# Shaping a minibinder for a Lactococcus Rrf2 protein

The target was a Lactococcus protein of the Rrf2 family of bacterial transcriptional regulators.

Target sequence: MPLSSRFTIALHILSLLGTKDKEKMTSQLMAASIGVNPVVVRKVLGHLKTADIITVKRGQGGASIAKTPENITYFDVYRAVEVVPKAGLFNFHNNPNPACVVGKNIHAILDDDLAHAQETFESFLKTKTIAQLLDKTNQYIQD

Starting minibinder, 82 residues: GIDEDLRELIRFLRQVERQMDEEDREFFRQLAQLTEAYRRNGARSRRGNSLARRLLRIARGESYEDYDDFIRIAREFARAVQ

Predicted structure:
Amino acid sequence: MPLSSRFTIALHILSLLGTKDKEKMTSQLMAASIGVNPVVVRKVLGHLKTADIITVKRGQGGASIAKTPENITYFDVYRAVEVVPKAGLFNFHNNPNPACVVGKNIHAILDDDLAHAQETFESFLKTKTIAQLLDKTNQYIQD
Amino acid sequence: GIDEDLRELIRFLRQVERQMDEEDREFFRQLAQLTEAYRRNGARSRRGNSLARRLLRIARGESYEDYDDFIRIAREFARAVQ
């Protein structure tokens, strides 16, 4: 499994929690649906809890989506599960050679384009809410 | 027995290693290697065996302990069997 799957695993967890059977959703059952080990699920649940996207009750094994899923965006989930949130999509190489005129100027050449691409990605994720995710999930599980 | 439990724990840790992010993968790789060495050397630590069984309960979803608890217990296990 690719290392970058945290975001889709997180959305998969939230879809499961939005079903009518959420009271039966253990990390073992979530892991079975997602196709990963329960410890991977527990790590992603931890990120979601820290970001207040879910609440977790000890002793009951229950997790619940926060009260206002219409105010939680895909961007909020992305921020919650990404380890390097300020770096964004792009990881600029560290040591461009200043003895080359291109190497000397490569940040000035690329930075605006990368910032625009990042803003476009983030703006798209901000248009999608967890309420919309749950609506789509419930549409699929009815038939 | 403890040997069967340790074999299961090793399989669990290898699965987690394959599925974790790059920054976490090395921890699980090293833990799996340590557990294998511990098993091969006869699994002689009473505390180590108790901690290994706690890790298995978490892995099987039979525990309330979260990821931070799992990591803490895993570090205690490593200290006990090194």
């Amino acid at each position: 499994m690719p290392l970058s799957s945290r975001f889709t695993i997180a959305l998969h967890i939230l879809s499961l929690l939005g079903t009518k059977d959420k009271e039966k959703m253990t990390s073992q059952l979530m892991a079975a649906s997602i196709g990963v080990n329960p410890v991977v699920v527990r790590k992603v649940l931890g990120h979601l809890k820290t970001a207040d996207i879910i609440t977790v009750k000890r002793g009951q094994g229950g997790a619940s989506i926060a009260k206002t899923p219409e105010n939680i965006t895909y961007f909020d989930v992305y921020r919650a599960v990404e380890v390097v949130p300020k770096a964004g999509l792009f990881n600029f190489h560290n040591n461009p050679n200043p003895a080359c005129v291109v190497g000397k100027n490569i940040h000035a050449i690329l930075d605006d384009d990368l910032a625009h691409a990042q803003e476009t990605f983030e703006s798209f994720l901000k248009t999608k809410t967890i309420a919309q995710l749950l609506d789509k999930t419930n549409q699929y599980i009815q038939d | 027995g403890i040997d069967e439990d340790l074999r299961e724990l090793i399989r669990f840790l290898r699965q987690v290693e394959r599925q974790m992010d790059e920054e976490d993968r090395e921890f699980f790789r090293q833990l799996a290697q340590l557990t294998e060495a511990y098993r091969r050397n006869g699994a002689r630590s009473r505390r180590g065996n108790s901690l290994a069984r706690r890790l298995l309960r978490i892995a099987r979803g039979e525990s309330y302990e979260d990821y931070d608890d799992f990591i803490r217990i895993a570090r205690e296990f490593a200290r006990a069997v090194q």

The site on the target centred on Asn37 and the hydrophobic Val39 and Val40, with a basic rim formed by Arg6, Arg42, Lys43 and Arg58. All structures and binding outcomes described here were computed, and none was measured.

Each step made substitutions in the reference, the best design up to that point, beginning with the starting minibinder. Residues belong to the binder unless identified as the target's.

## The end of helix 3 and the adjoining loop

The first step, Ile58Val, shortened a helix 3 side chain that rested against target Arg42. The variant ranked about level with the reference and was not kept. Valine still reached that arginine, suggesting that the extra methyl group mattered little, although Glu23 lost its contact with target Val83.

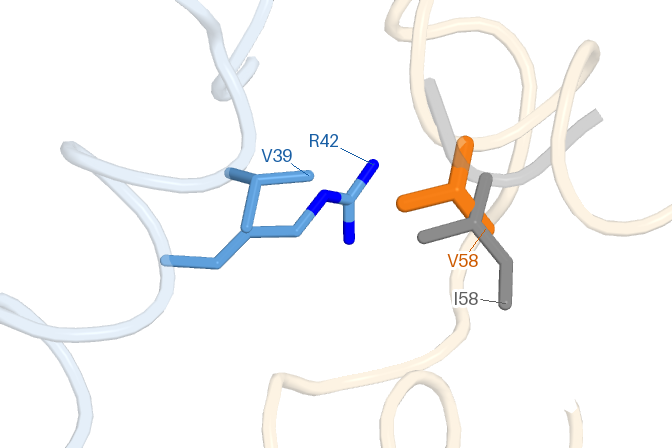
Ile58Val beside target Val39 and Arg42, with the old side chain in gray, the new one in orange and target residues in blue. The close-ups each come from a single predicted structure, whose polar contacts are dashed; a bond that most other predictions lack is treated as absent in the text.

Asp24Glu/Thr35Ala/Ile58Trp/Tyr64Asp came next. Asp24 had formed a salt bridge with target Lys43, Ile58 and the loop residue Tyr64 had touched target Arg42 and Gly59 respectively, and Thr35 had no regular partner. The combination ranked far lower and could not be placed reliably on the target. A bulky tryptophan or a lengthened acid may have fitted poorly, but their effects were not separated.

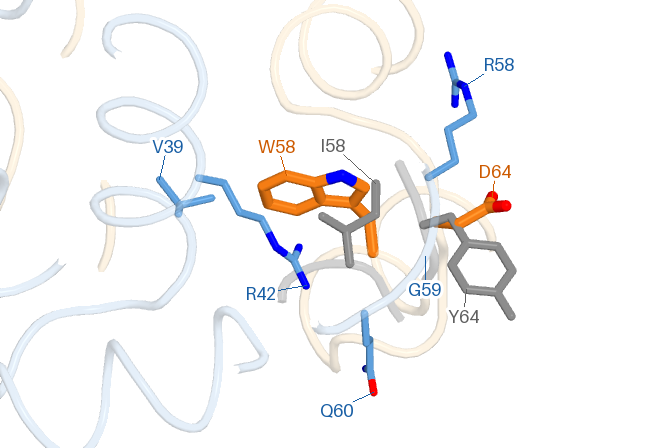
Ile58Trp and Tyr64Asp near target Arg42, Arg58 and Gly59.

## The centre of the site and its rim

In Gln19Ala/Met20Leu/Arg25Lys/Phe70Met, only Arg25 lacked a steady target contact. Gln19 had hydrogen-bonded to the backbone of target Asn37, Met20 had covered target Val39, Val40 and Lys43, and Phe70 had leaned on target Val39. This design came out far behind in the prediction, with no dependable binding arrangement. Removing a hydrogen-bonding group while reshaping the hydrophobic centre was plausibly too disruptive.

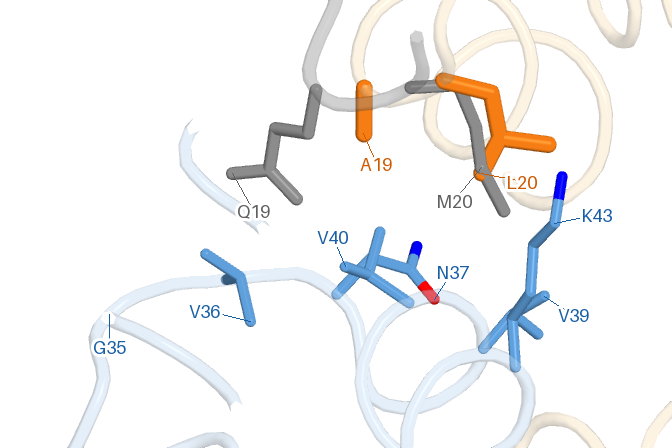
Gln19Ala and Met20Leu with target Val36, Asn37, Val39, Val40 and Lys43.

The next step was Gln15Asn/Glu22Gln/Tyr67Leu/Asp69Asn. Gln15 had hydrogen-bonded to target Asn37, while Glu22 had no consistent partner. On helix 4, Tyr67 had lain across target Val39, Arg42 and Lys43, and Asp69 had paired with target Arg58. The variant underperformed badly in silico, and its position was uncertain. A shorter amide, a missing ring and reduced negative charge were all possible causes.

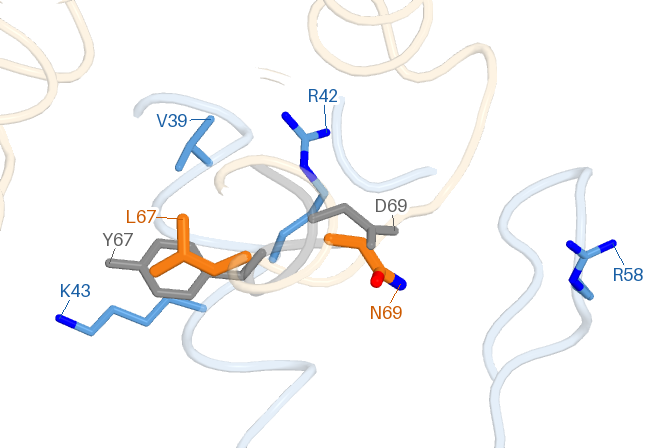
Tyr67Leu and Asp69Asn facing target Val39, Arg42, Lys43 and Arg58.

Gln15His changed only the helix 1 glutamine that touched and hydrogen-bonded to target Asn37. It was predicted to impair binding severely, and no trustworthy complex emerged. Histidine can also form hydrogen bonds, but in this design its rigid ring may have failed to match the geometry of the flexible amide.

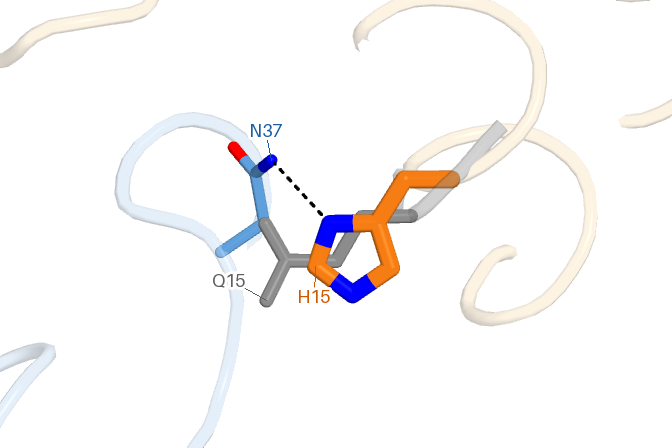
Gln15His next to target Asn37.

Asp69Leu replaced the helix 4 acid that formed a salt bridge with target Arg58. The ranking was essentially unchanged, and the reference stayed. Leucine found no lasting partner. Meanwhile, target Arg42 exchanged a hydrogen bond with the backbone of Ser63 for one with that of Ile58, whose packing against it was lost. The salt bridge appeared dispensable, as solvent-exposed ion pairs often are.

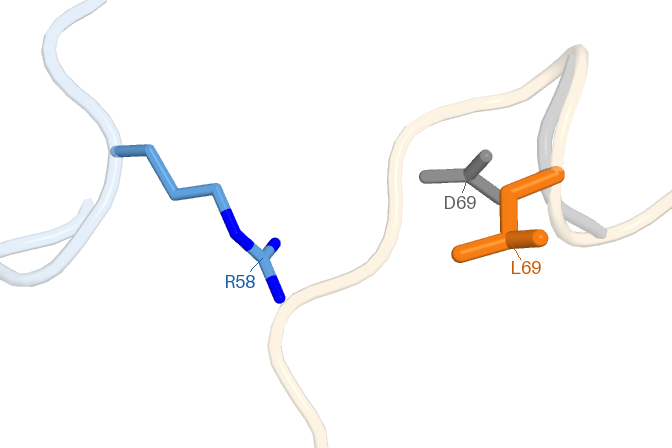
Asp69Leu opposite target Arg58.

Val16Leu/Gln19Ala/Tyr67Phe/Phe70Met altered helices 1 and 4 together. Val16 had contacted target Asn37 and Val39, Gln19 had met target Val36 and Asn37, and both aromatic residues had touched target Val39. The result was far inferior by the score, and its placement was unresolved. Nonpolar replacements alone did not suffice, perhaps because the centre also needed particular shapes or the Gln19 hydrogen bond.

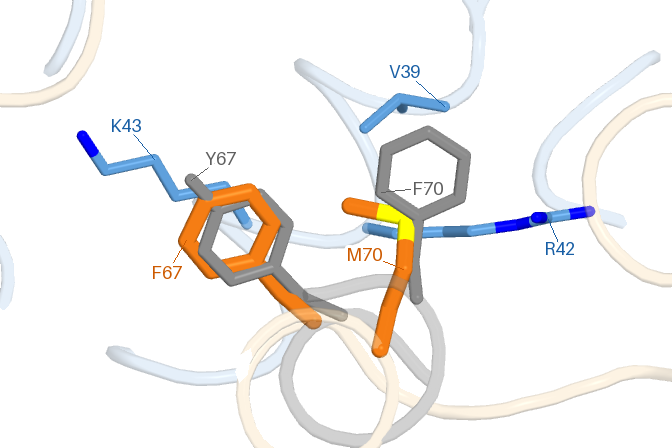
Tyr67Phe and Phe70Met around target Val39, Arg42 and Lys43.

Met20Phe put a ring in the loop after helix 1, where methionine had nestled against target Val39, Val40 and Lys43. It ranked much lower and yielded no reliable complex. Both residues are hydrophobic, so shape was the likely problem: methionine can bend into spaces that exclude a broad, rigid ring.

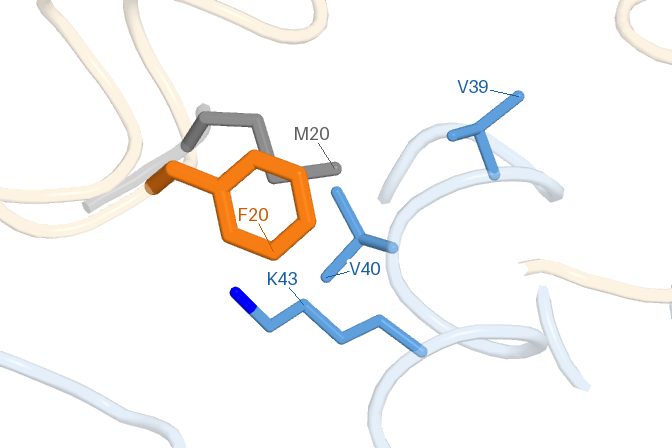
Met20Phe among target Val39, Val40 and Lys43.

## The helices around target Asn37 and Val39

Ala59Val enlarged a helix 3 residue that had only grazed target Pro38. The variant outperformed the reference by a wide margin in silico and replaced it. Val59 rested on target Val39, and its backbone hydrogen-bonded to target Asn37. Phe28 also reached target Val39, while Glu23 and Ile58 lost their packing against target Val83 and Arg42 respectively. The binder seemed to have settled more snugly around the centre of the site.

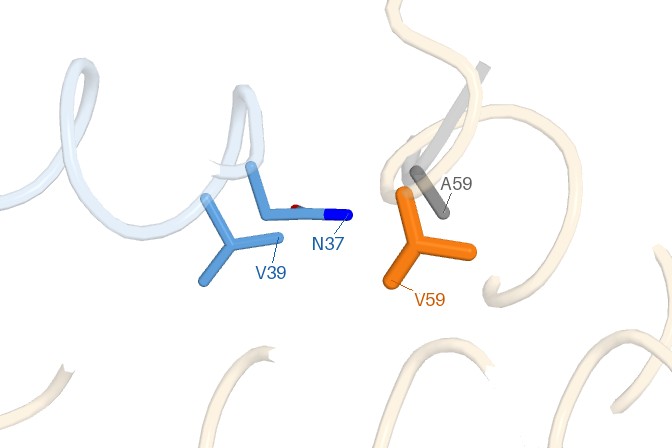
Ala59Val beside target Asn37 and Val39.

With Val59 carried forward, the next step was Phe12Leu/Phe28Met/Arg60Val/Tyr67Thr. Phe28 and Tyr67 had both pressed on target Val39, whereas Phe12 had merely brushed target Asn37, and Arg60 target Gln28 and Pro38. The design came out far behind in the prediction. Neither Met28 nor Thr67 held target Val39, and Met20 lost that contact too. Uncovering this valine probably contributed, as may the lost hydrogen bond between the Glu65 backbone and target Arg42.

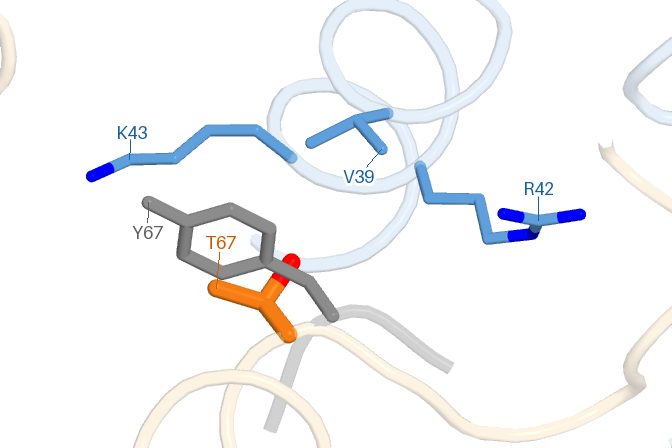
Tyr67Thr with target Val39, Arg42 and Lys43.

Gln15His/Asp24Gln/Val59Asn/Tyr64Ser changed Gln15 and Val59, both partners of target Asn37, and the acid paired with target Lys43. It also removed Tyr64, which in this reference hydrogen-bonded to target Lys24 and lay along target Gly59 to Gly61. The variant ranked far lower. His15 and Asn59 still hydrogen-bonded to target Asn37, and Gln24 to target Lys43, but Ser64 made only faint contacts. Met20 and Phe28 left target Val39, although Phe12 moved onto it. Polar contacts apparently could not offset the disturbed packing.

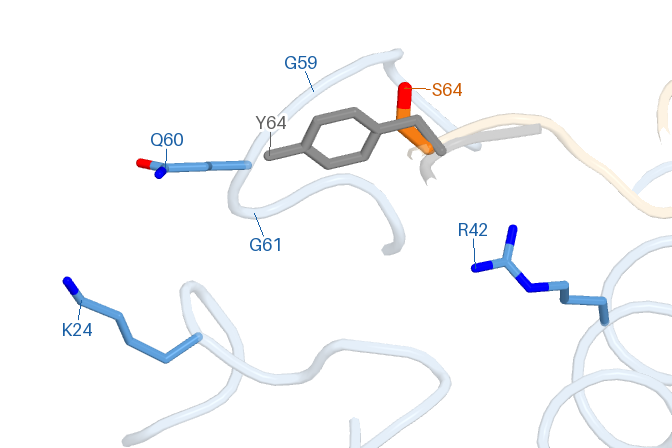
Tyr64Ser near target Lys24, Arg42 and Gly59 to Gly61.

Tyr67Phe removed just the hydroxyl from the ring spanning target Val39, Arg42 and Lys43. Predicted binding was about the same, so tyrosine was retained. Phenylalanine stayed against target Val39 and Lys43 but no longer against Arg42, suggesting that the ring supplied most of what this position offered.

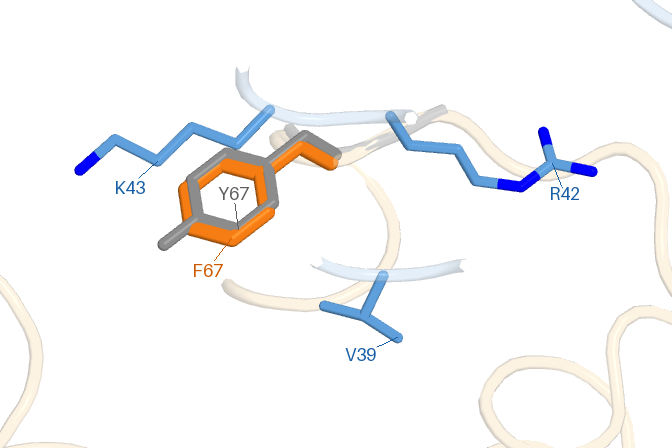
Tyr67Phe against target Val39, Arg42 and Lys43.

In Glu23Lys/Arg60Leu/Gly61Ala/Tyr67Asp, that same ring gave way to an acid. Glu23 had formed a salt bridge with target Arg6, while Arg60 and Gly61 had skimmed target Gln28 and Pro38. The set was predicted to impair binding greatly, and no arrangement could be assigned with confidence. Lysine may have been repelled by the basic rim, and aspartate would be a poor cover for a valine.

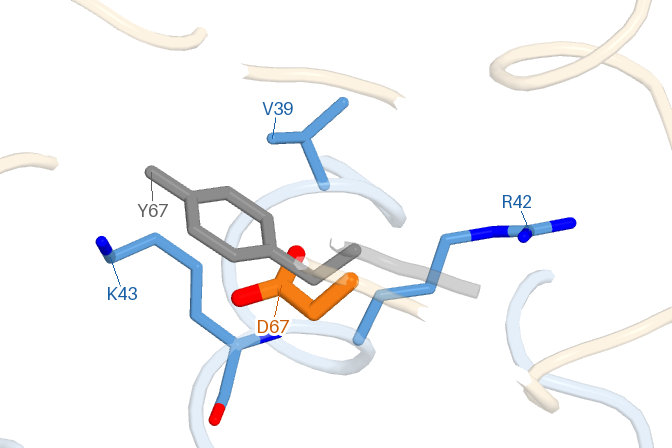
Tyr67Asp alongside target Val39, Arg42 and Lys43.

Val16Leu/Gln19Phe/Glu23Met/Asp24Glu followed. Between them, Val16 and Gln19 had contacted target Val36, Asn37 and Val39, while the helix 2 acids had paired with target Arg6 and Lys43. This variant was much inferior by the score, and its contacts could not be read reliably. Crowding along helix 1 and the removal of polar partners were both plausible explanations.

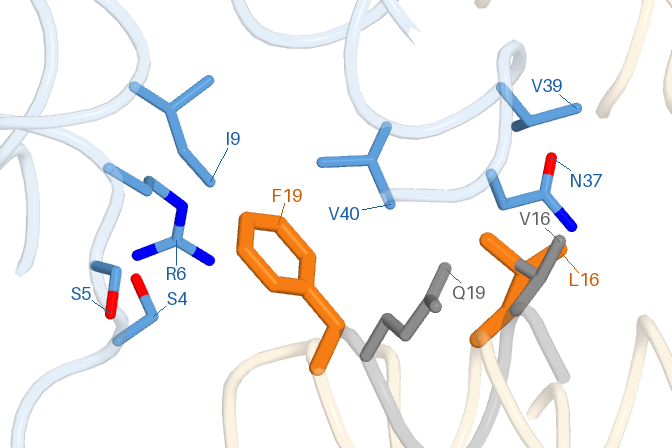
Gln19Phe and Val16Leu near target Arg6, Asn37, Val39 and Val40.

## Helices 3 and 4 and the loop between them

The next step was Phe12Leu/Ile58Met/Val59Ala/Tyr64Asp. Phe12 had lightly touched target Asn37, and Ile58 target Pro38, Val39 and Arg42. Val59 had engaged target Asn37 and Val39, and Tyr64 target Lys24 and the Gly59 loop. The variant ranked higher and became the reference.

Asp64 hydrogen-bonded to the backbone of target Gly59 and, through its own backbone, to target Arg42. Leu12 and Met58 made only glancing contacts. The restored Ala59 gave up packing against target Val39 but kept the backbone hydrogen bond to target Asn37, so that bond did not require valine. An acid plausibly suited the basic surroundings of position 64, but Tyr64Asp was never tested alone and had also appeared in an earlier, poorly ranked combination.

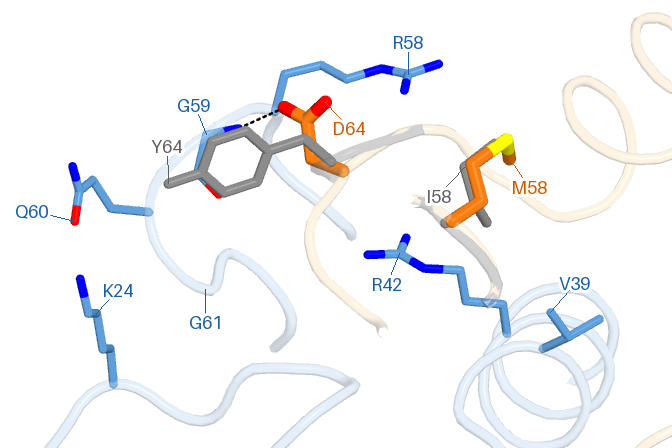
Tyr64Asp and Ile58Met with target Val39, Arg42, Arg58 and Gly59.

Gln15Lys/Asp24Glu/Gly61Leu/Asp64His was built on that design. Gln15, Asp24 and Asp64 had made polar contacts with target Asn37, Lys43 and Gly59 respectively, and Gly61 had brushed target Ser27, Gln28 and Pro38. The variant underperformed heavily in silico. Lys15 and His64 lacked their predecessors' hydrogen bonds, Leu61 made only slight contact, and Phe28 left target Val39. Glu24 paired with target Arg6 as well as Lys43, but the losses and the added positive charge probably outweighed this.

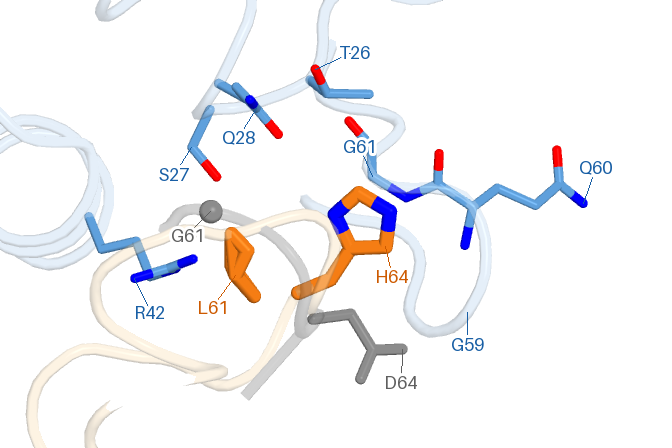
Asp64His and Gly61Leu near target Ser27, Gln28, Arg42 and Gly59.

Phe28Trp/Ala59His/Arg60Val/Glu65His came next. Phe28 had rested on target Val39, and Arg60 had grazed target Gln28 and Pro38. The backbones of Ala59 and Glu65 had hydrogen-bonded to target Asn37 and Arg42 respectively. The design came out behind in the prediction. Trp28 still touched target Val39, His59 bonded to target Asn37, and the backbones of His59 and Val60 gained bonds to target Gln28. Target Arg42 lost its bonds to Ser63 and position 65 but gained one to Met58. These mixed changes did not clearly explain the decline.

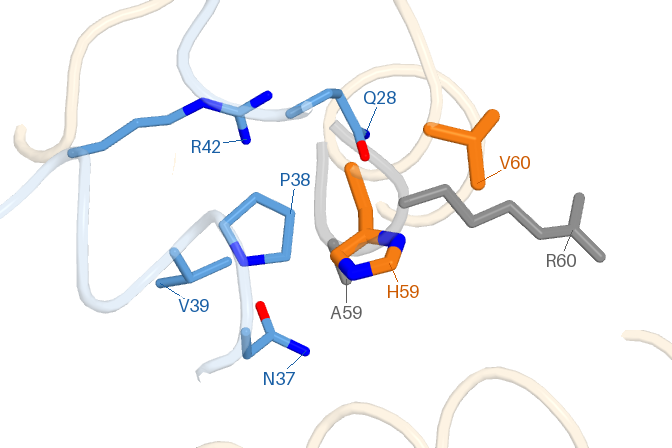
Ala59His and Arg60Val beside target Gln28, Asn37 and Pro38.

Val16Arg/Asp24Asn/Tyr67Glu/Phe70Leu replaced Val16, Tyr67 and Phe70, all neighbours of target Val39, and neutralized the acid paired with target Lys43. It ranked far lower, with no convincing placement on the target. Putting charged groups around a hydrophobic side chain was probably costly, since they must shed water to be buried.

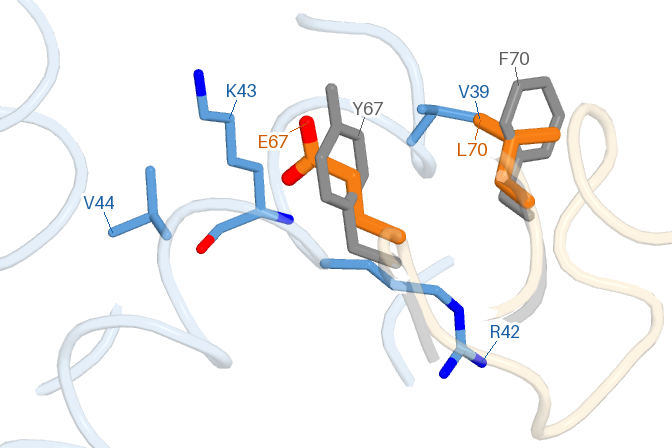
Tyr67Glu and Phe70Leu, overlaid on the reference's pose, with target Val39, Arg42, Lys43 and Val44.

## The interface as a whole

The best design overall differed from the start by Phe12Leu/Ile58Met/Tyr64Asp, position 59 having returned to alanine. It ranked far higher than the starting minibinder, and its interface was predicted with confidence.

Final sequence: GIDEDLRELIRLLRQVERQMDEEDREFFRQLAQLTEAYRRNGARSRRGNSLARRLLRMARGESDEDYDDFIRIAREFARAVQ

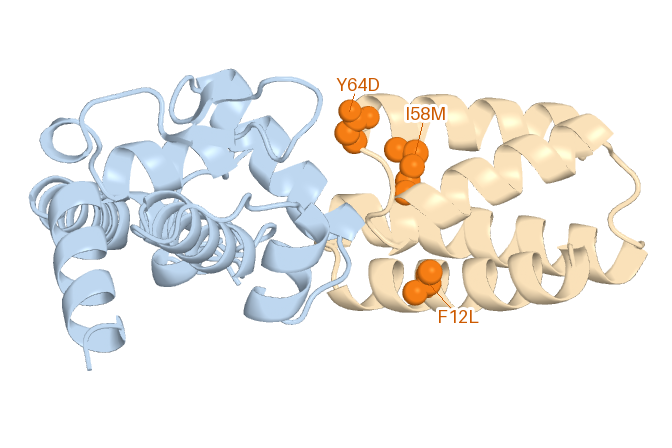
The final complex, with the target in pale blue, the binder in pale orange and side chains that differ from the start as orange spheres.

The predictions favored a closely fitted hydrophobic collar around target Val39, made of Val16, Met20, Phe28, Tyr67 and Phe70. Position 20 preferred flexible methionine to phenylalanine, while position 67 accepted either tyrosine or phenylalanine. Beside this collar, they favored hydrogen bonds to target Asn37 from the amides of Gln15 and Gln19 and from the backbone of a small residue, alanine or valine, at position 59.

At the rim, the favored design offered acids: Asp21 for target Arg6, Glu23 and Asp24 for target Lys43, and Asp66 and the replaceable Asp69 for target Arg58. The loop backbone from Ser63 to Glu65 held target Arg42, with Asp64 also reaching target Gly59.

The clearest substitutions to avoid were Gln15His and Met20Phe, each strongly disfavored on its own. With less certainty, because the evidence came from combinations, the predictions also argued against losing the ring at position 67, replacing Gln19 or Asp24, placing charges around target Val39, and bringing positive side chains to the basic rim.